# Nanobody substitutions against a Nocardia recombinase family protein

The target was a recombinase family protein from Nocardia.

Target sequence: MSYAFTCIPLAYGYVRTDLVAPQRLAETVARLTAAAADHGHELATVFYEDSPQSAALPEAFAELTIECRRSGAHTVFTLPGHLGGMAIPRICLLDFLAARGNAHVWELSS

Starting nanobody, numbered sequentially along the chain: EVQLVESGGGVVQPGGSLRLSCAASGFTSDDYFDYWYRQAAGIERELIATIRSDGSTRYVDSVKGRFTISRDNSENTMYLQMNSLRAEDTGLYYCARLDFGDLLYFYWGQGTLVTVSS

This is the structural model for those sequences.
């Protein structure tokens, strides 16, 4: 009898910790986990951006992108506004993620 | 060291045309996306056109059919051909580059002014 491994597709989360009160972080991760499950994904981990610099590529976002490419995860779950307000415009971050991570973003509704 | 410089802005009447240029220098990678943004007074910069490394393009609805983004790799220059200009197209036009071959991935130009008025 041969066995096949059946894997639920992995996904990642992305959270700007400067936009979330520390006491609400667990709830925020739970919301991302639920959203991933609702879309048929297992949320493997969350990348936290704690202090994005105004002039540089956000470090956690770059790491997330590399991990998407390595793992084959194609979906990143995040919250409205968490890709905004940084030196690099949101659409360019999405382009970077697509080109280098072969992944796209799904933003939760408020 | 790396630099994007826009040119070709000016004053034009409604219905007129302009061609903007974005000259790139100091970049060593050939893997990048180029963008045109514009900024009207009191408004945040808005993306209007993209040309990707594979040559595919993207436009916002307000400029589709009127504006064409293109690239001449031999001159290391990107263009925005703007036809059928309207007063609402007035603003500062910026080119930008997402360069996949550099640790600091994103670059802005300095901007060139386009004024559409009678």

All structures and binding effects described here come from computation rather than experiment.

## Design 1: Tyr35Ser/Arg58Gln

With Tyr35Ser/Arg58Gln, the modelled interface deteriorated sharply from the start. The binder's Tyr35, in CDR1, had rested against Cys92 and Asp95 on a target helix and hydrogen-bonded to Asp95, while its Arg58, in CDR2, had formed a salt bridge with the same aspartate. The variant could not be placed reliably. Lost reach and charge may both have mattered, and the start remained the current lead.

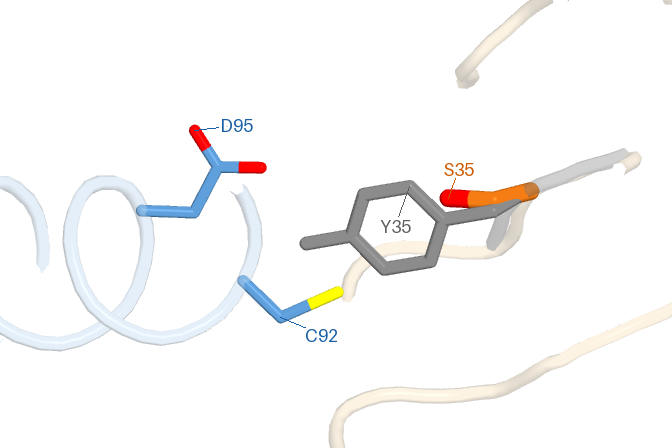
Tyr35Ser laid onto the starting pose, with the old side chain gray, the new one orange and target Cys92 and Asp95 blue. Each close-up shows one of several predicted models, with close polar atoms joined by dashes; the discussion ignores those that don't recur across predictions.

## Design 2: Arg52Phe

Arg52Phe improved the modelled interface greatly, and this design became the current lead. In CDR2, arginine had made no lasting target contact, whereas phenylalanine lay against target Asp95. CDR3 also gained backbone hydrogen bonds, from Leu104 to target Leu57 and from Phe106 to target Ala55, although its Phe100 lost touch with target Ala99. The new ring may have helped seat the whole binder.

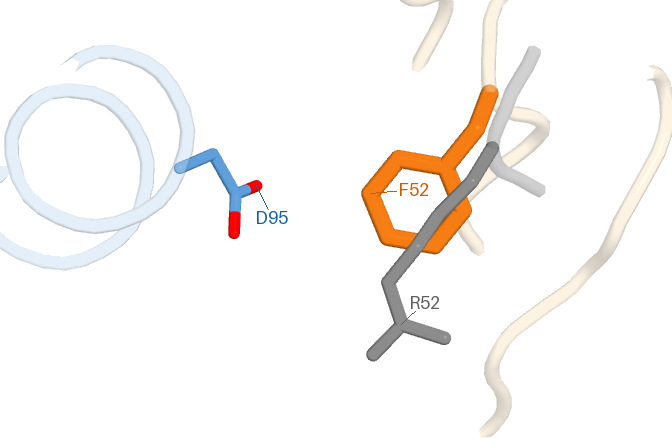
Arg52Phe beside target Asp95.

## Design 3: Tyr105Lys

Tyr105Lys left the modelled interface essentially unchanged and was not kept. This CDR3 tyrosine had touched Ala56 in a target loop, and lysine touched both Ala55 and Ala56. An aromatic ring seemed unnecessary here, perhaps because lysine's long carbon chain offered a comparable surface.

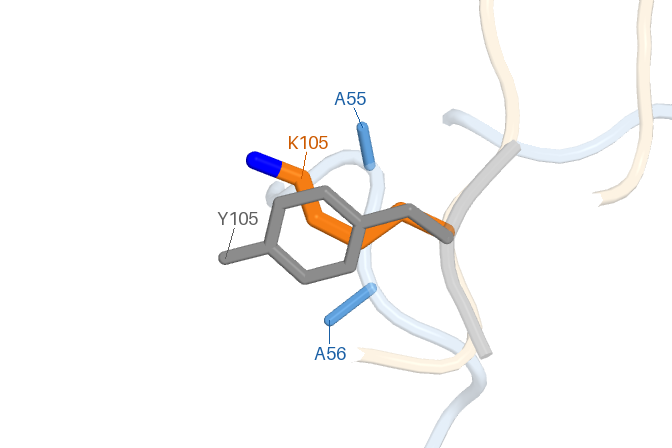
Tyr105Lys with target Ala55 and Ala56.

## Design 4: Phe100Tyr

After Phe100Tyr, the modelled interface deteriorated severely. The binder's Phe100 had nestled against target Phe96 and Arg100, but the variant had no dependable binding arrangement. Tyrosine adds only a hydroxyl, which suggests that the site lacked room or a partner for it.

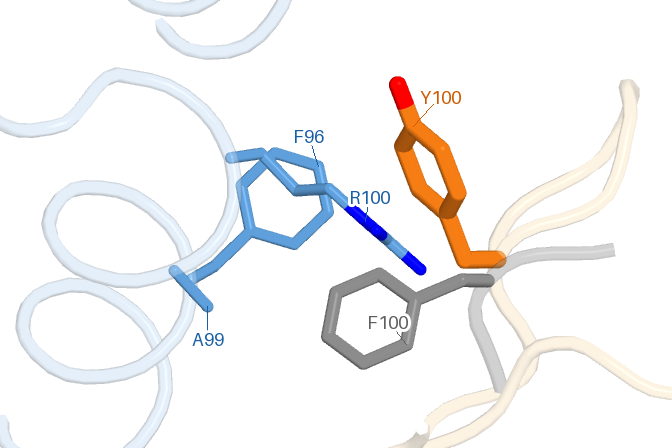
Phe100Tyr near target Phe96, Ala99 and Arg100.

## Design 5: Arg58Asn/Phe100Tyr

Arg58Asn/Phe100Tyr caused a large deterioration of the modelled interface. The binder's placement became uncertain, where the current lead had joined Arg58 to target Asp95 and Phe100 to target Phe96 and Arg100. Neutral asparagine cannot form a salt bridge, but Phe100Tyr was already damaging alone, so the cost of Arg58Asn remained unknown.

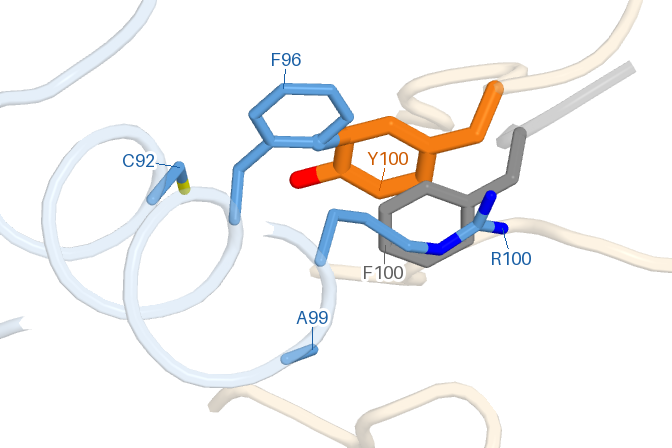
Phe100Tyr with target Cys92, Phe96, Ala99 and Arg100.

## Design 6: Phe33Tyr

The modelled interface deteriorated with Phe33Tyr. Either ring at this CDR1 position met target Asp95 and Ala99, but CDR3 contacts changed. Phe100 regained target Ala99 and a backbone hydrogen bond to target Arg100, while Leu104 parted from target Leu57 and both backbone bonds to that loop disappeared. The exchange was apparently unfavorable.

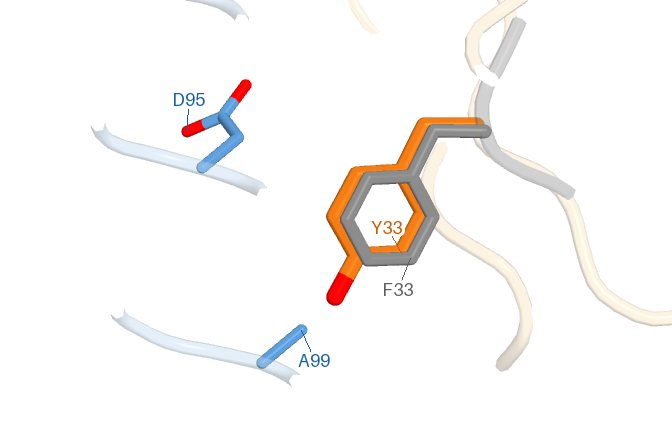
Phe33Tyr beside target Asp95 and Ala99.

## Design 7: Tyr35Ile

Tyr35Ile made the modelled interface deteriorate steeply. Tyrosine had contacted target Cys92 and hydrogen-bonded to Asp95, and with isoleucine no trustworthy pose emerged. The shorter side chain has no hydrogen-bond donor, so hydrophobicity alone appeared insufficient here.

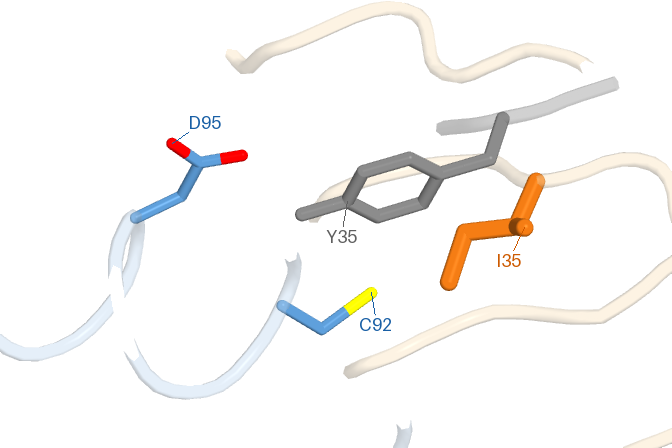
Tyr35Ile near target Cys92 and Asp95.

## Design 8: Arg58Lys/Tyr105Thr

With Arg58Lys/Tyr105Thr, the modelled interface deteriorated greatly. Lysine preserved the salt bridge to target Asp95, while binder position 105 switched from target Ala56 to Ala55. These contacts did not explain so large a loss, and neither substitution could be blamed individually.

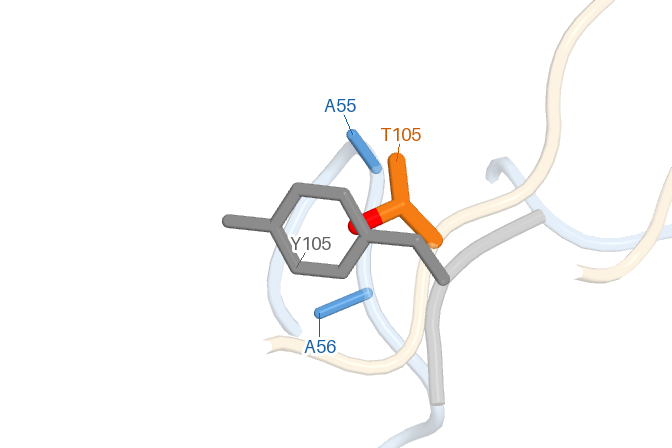
Tyr105Thr with target Ala55 and Ala56.

## Design 9: Phe106Val

Phe106Val led the modelled interface to deteriorate. Valine retained this CDR3 position's backbone bond to target Ala55 and its contacts with target Ile88, Pro89 and Cys92. The partners were the same, so the smaller side chain may simply have covered this nonpolar patch less fully.

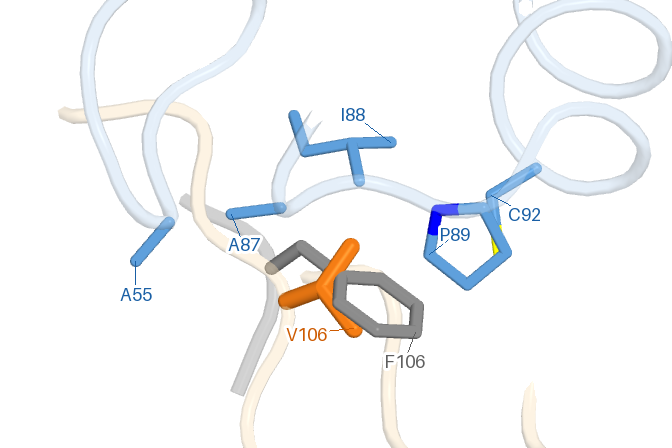
Phe106Val among target Ala55, Ala87, Ile88, Pro89 and Cys92.

## Design 10: Arg58Tyr

The modelled interface deteriorated sharply after Arg58Tyr. The salt bridge to target Asp95 vanished, and tyrosine found no stable contact to replace it. As a lone substitution, this was the most direct evidence for the value of arginine opposite that carboxylate.

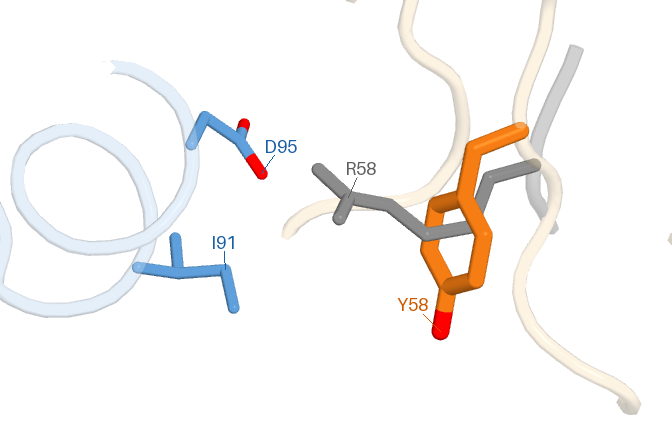
Arg58Tyr near target Ile91 and Asp95.

## Design 11: Leu103Ile/Tyr105Ile

Leu103Ile/Tyr105Ile brought a deterioration of the modelled interface. In CDR3, Leu103 had grazed target Ala56 and Leu57, whereas Ile103 held no consistent contact. Binder position 105 went from resting on Ala56 to merely brushing Ala55. Looser packing along the target loop was a plausible cause, though the substitutions were not separated.

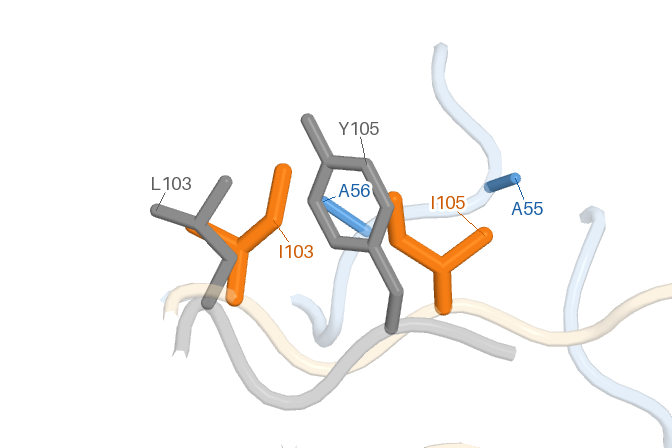
Leu103Ile/Tyr105Ile beside target Ala55 and Ala56.

## Design 12: Phe33Glu

With Phe33Glu, the modelled interface deteriorated severely. Phenylalanine had lain across target Asp95 and Ala99, and the variant could not be positioned with confidence. Glutamate removed the ring and would bring a negative charge near Asp95, so lost packing and repulsion may both have contributed.

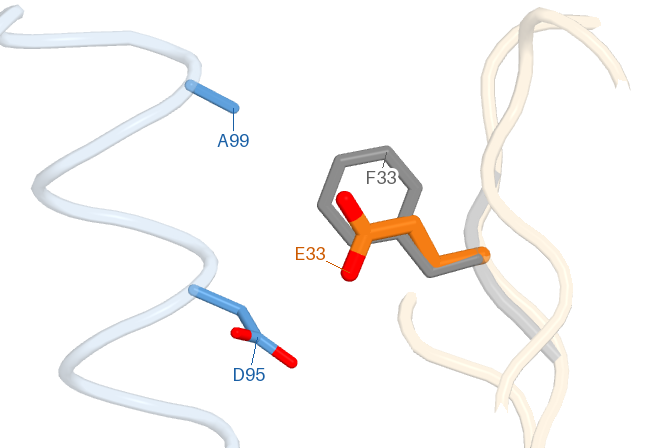
Phe33Glu laid onto the earlier design's pose, with target Asp95 and Ala99.

## Design 13: Leu104Ile

Leu104Ile improved the modelled interface greatly and joined Arg52Phe in the current lead. Like leucine, isoleucine made a backbone hydrogen bond to target Leu57 and sat against Leu57 and Phe96. The unchanged contacts did not explain the gain. Branching closer to the backbone favors extended conformations and might have steadied this stretch of CDR3.

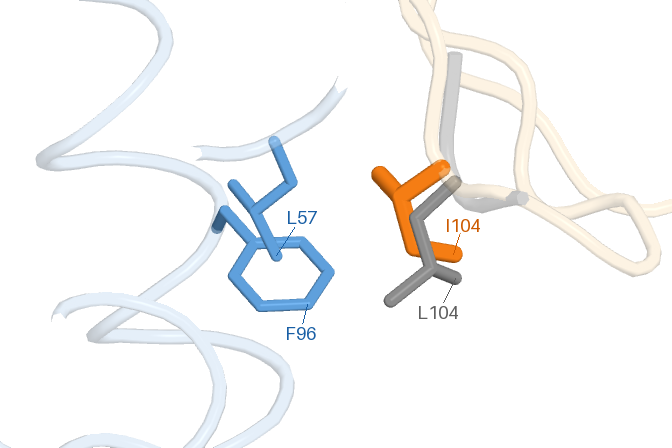
Leu104Ile with target Leu57 and Phe96.

## Design 14: Phe33Tyr

When Phe33Tyr was applied to the new lead, the modelled interface deteriorated. Tyrosine still met target Asp95 and Ala99, but the binder's Phe52 lost its contact with Asp95. In both backgrounds, the extra hydroxyl seemed to disturb contacts elsewhere.

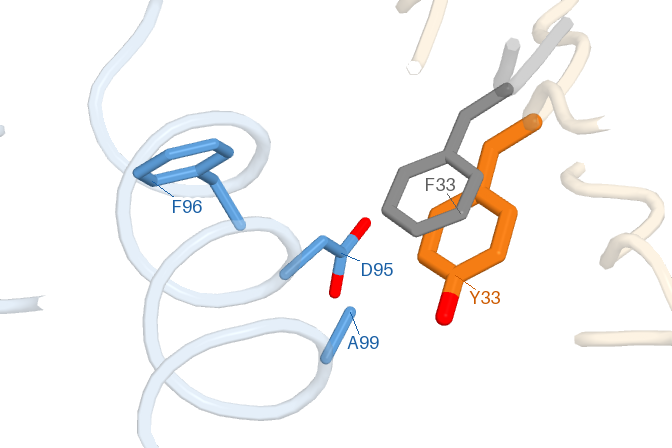
Phe33Tyr near target Asp95, Phe96 and Ala99.

## Design 15: Tyr35Trp/Phe106Ile

Tyr35Trp/Phe106Ile made the modelled interface deteriorate steeply. Tryptophan still touched target Cys92 and hydrogen-bonded to Asp95. Ile106 kept the backbone bond and lay against target Ala55 and Ile88, but lost Pro89 and Cys92. The binder's Phe33 traded target Asp95 for Phe96, and its framework Tyr37 lost Pro89. Added bulk at 35, a missing ring at 106, or both could have upset the fit.

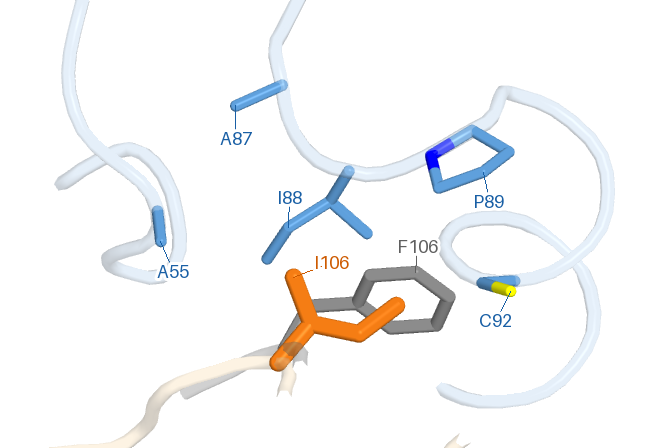
Phe106Ile among target Ala55, Ala87, Ile88, Pro89 and Cys92.

## Design 16: Asp31Glu/Thr50Asn

With Asp31Glu/Thr50Asn, the modelled interface improved, and both substitutions were kept. In CDR1, Glu31 preserved the salt bridge to target Arg100, while in CDR2, Asn50 only skimmed target Asp95, as threonine had. Glutamate's longer reach might have helped, but the contacts neither explained the gain nor singled out one substitution.

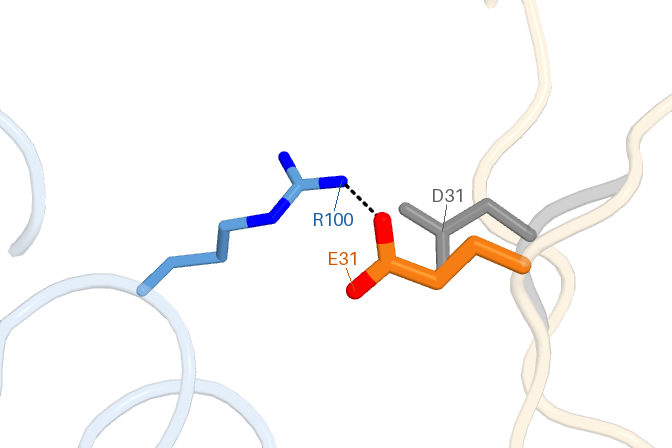
Asp31Glu beside target Arg100.

## The design carrying Asp31Glu/Thr50Asn/Arg52Phe/Leu104Ile

Design 16 was the best overall, with a confidently modelled interface that was greatly improved over the start.

Final sequence: EVQLVESGGGVVQPGGSLRLSCAASGFTSDEYFDYWYRQAAGIERELIANIFSDGSTRYVDSVKGRFTISRDNSENTMYLQMNSLRAEDTGLYYCARLDFGDLIYFYWGQGTLVTVSS

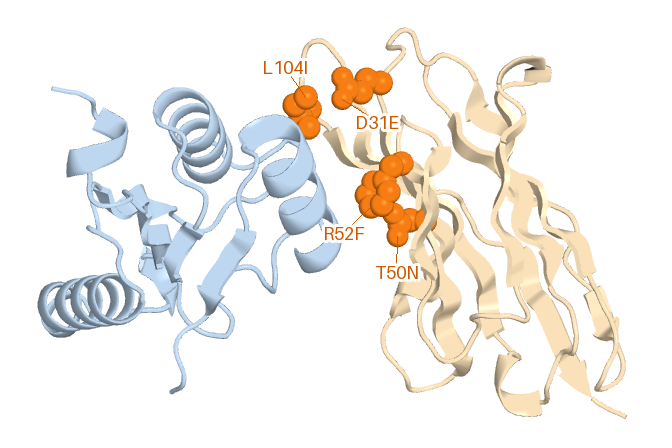
The whole final complex, with the target pale blue, the binder pale orange and side chains that differ from the start as orange spheres.

## What this target wants from a binder

The predictions favored surrounding target Asp95 with the binder's Arg58 for a salt bridge, Tyr35 for a hydrogen bond, and Phe33 and Phe52 for packing. Further along the helix, binder Phe100 covered target Phe96 and Arg100, and an acidic residue at binder position 31 paired with Arg100, with Glu31 and Asn50 favored together.

They also favored CDR3 backbone bonds to target Ala55 and Leu57, with isoleucine at binder position 104 and phenylalanine at 106, the latter spanning target Ile88, Pro89 and Cys92. Framework Tyr37 and Trp108 added contact with target Pro89, and Leu47 with target Ile91. Binder position 105 accepted either tyrosine or lysine.

The predictions argued against adding a hydroxyl at binder positions 33 or 100, placing an acid at 33, substituting smaller aliphatic side chains at 35 or 106, or replacing Arg58.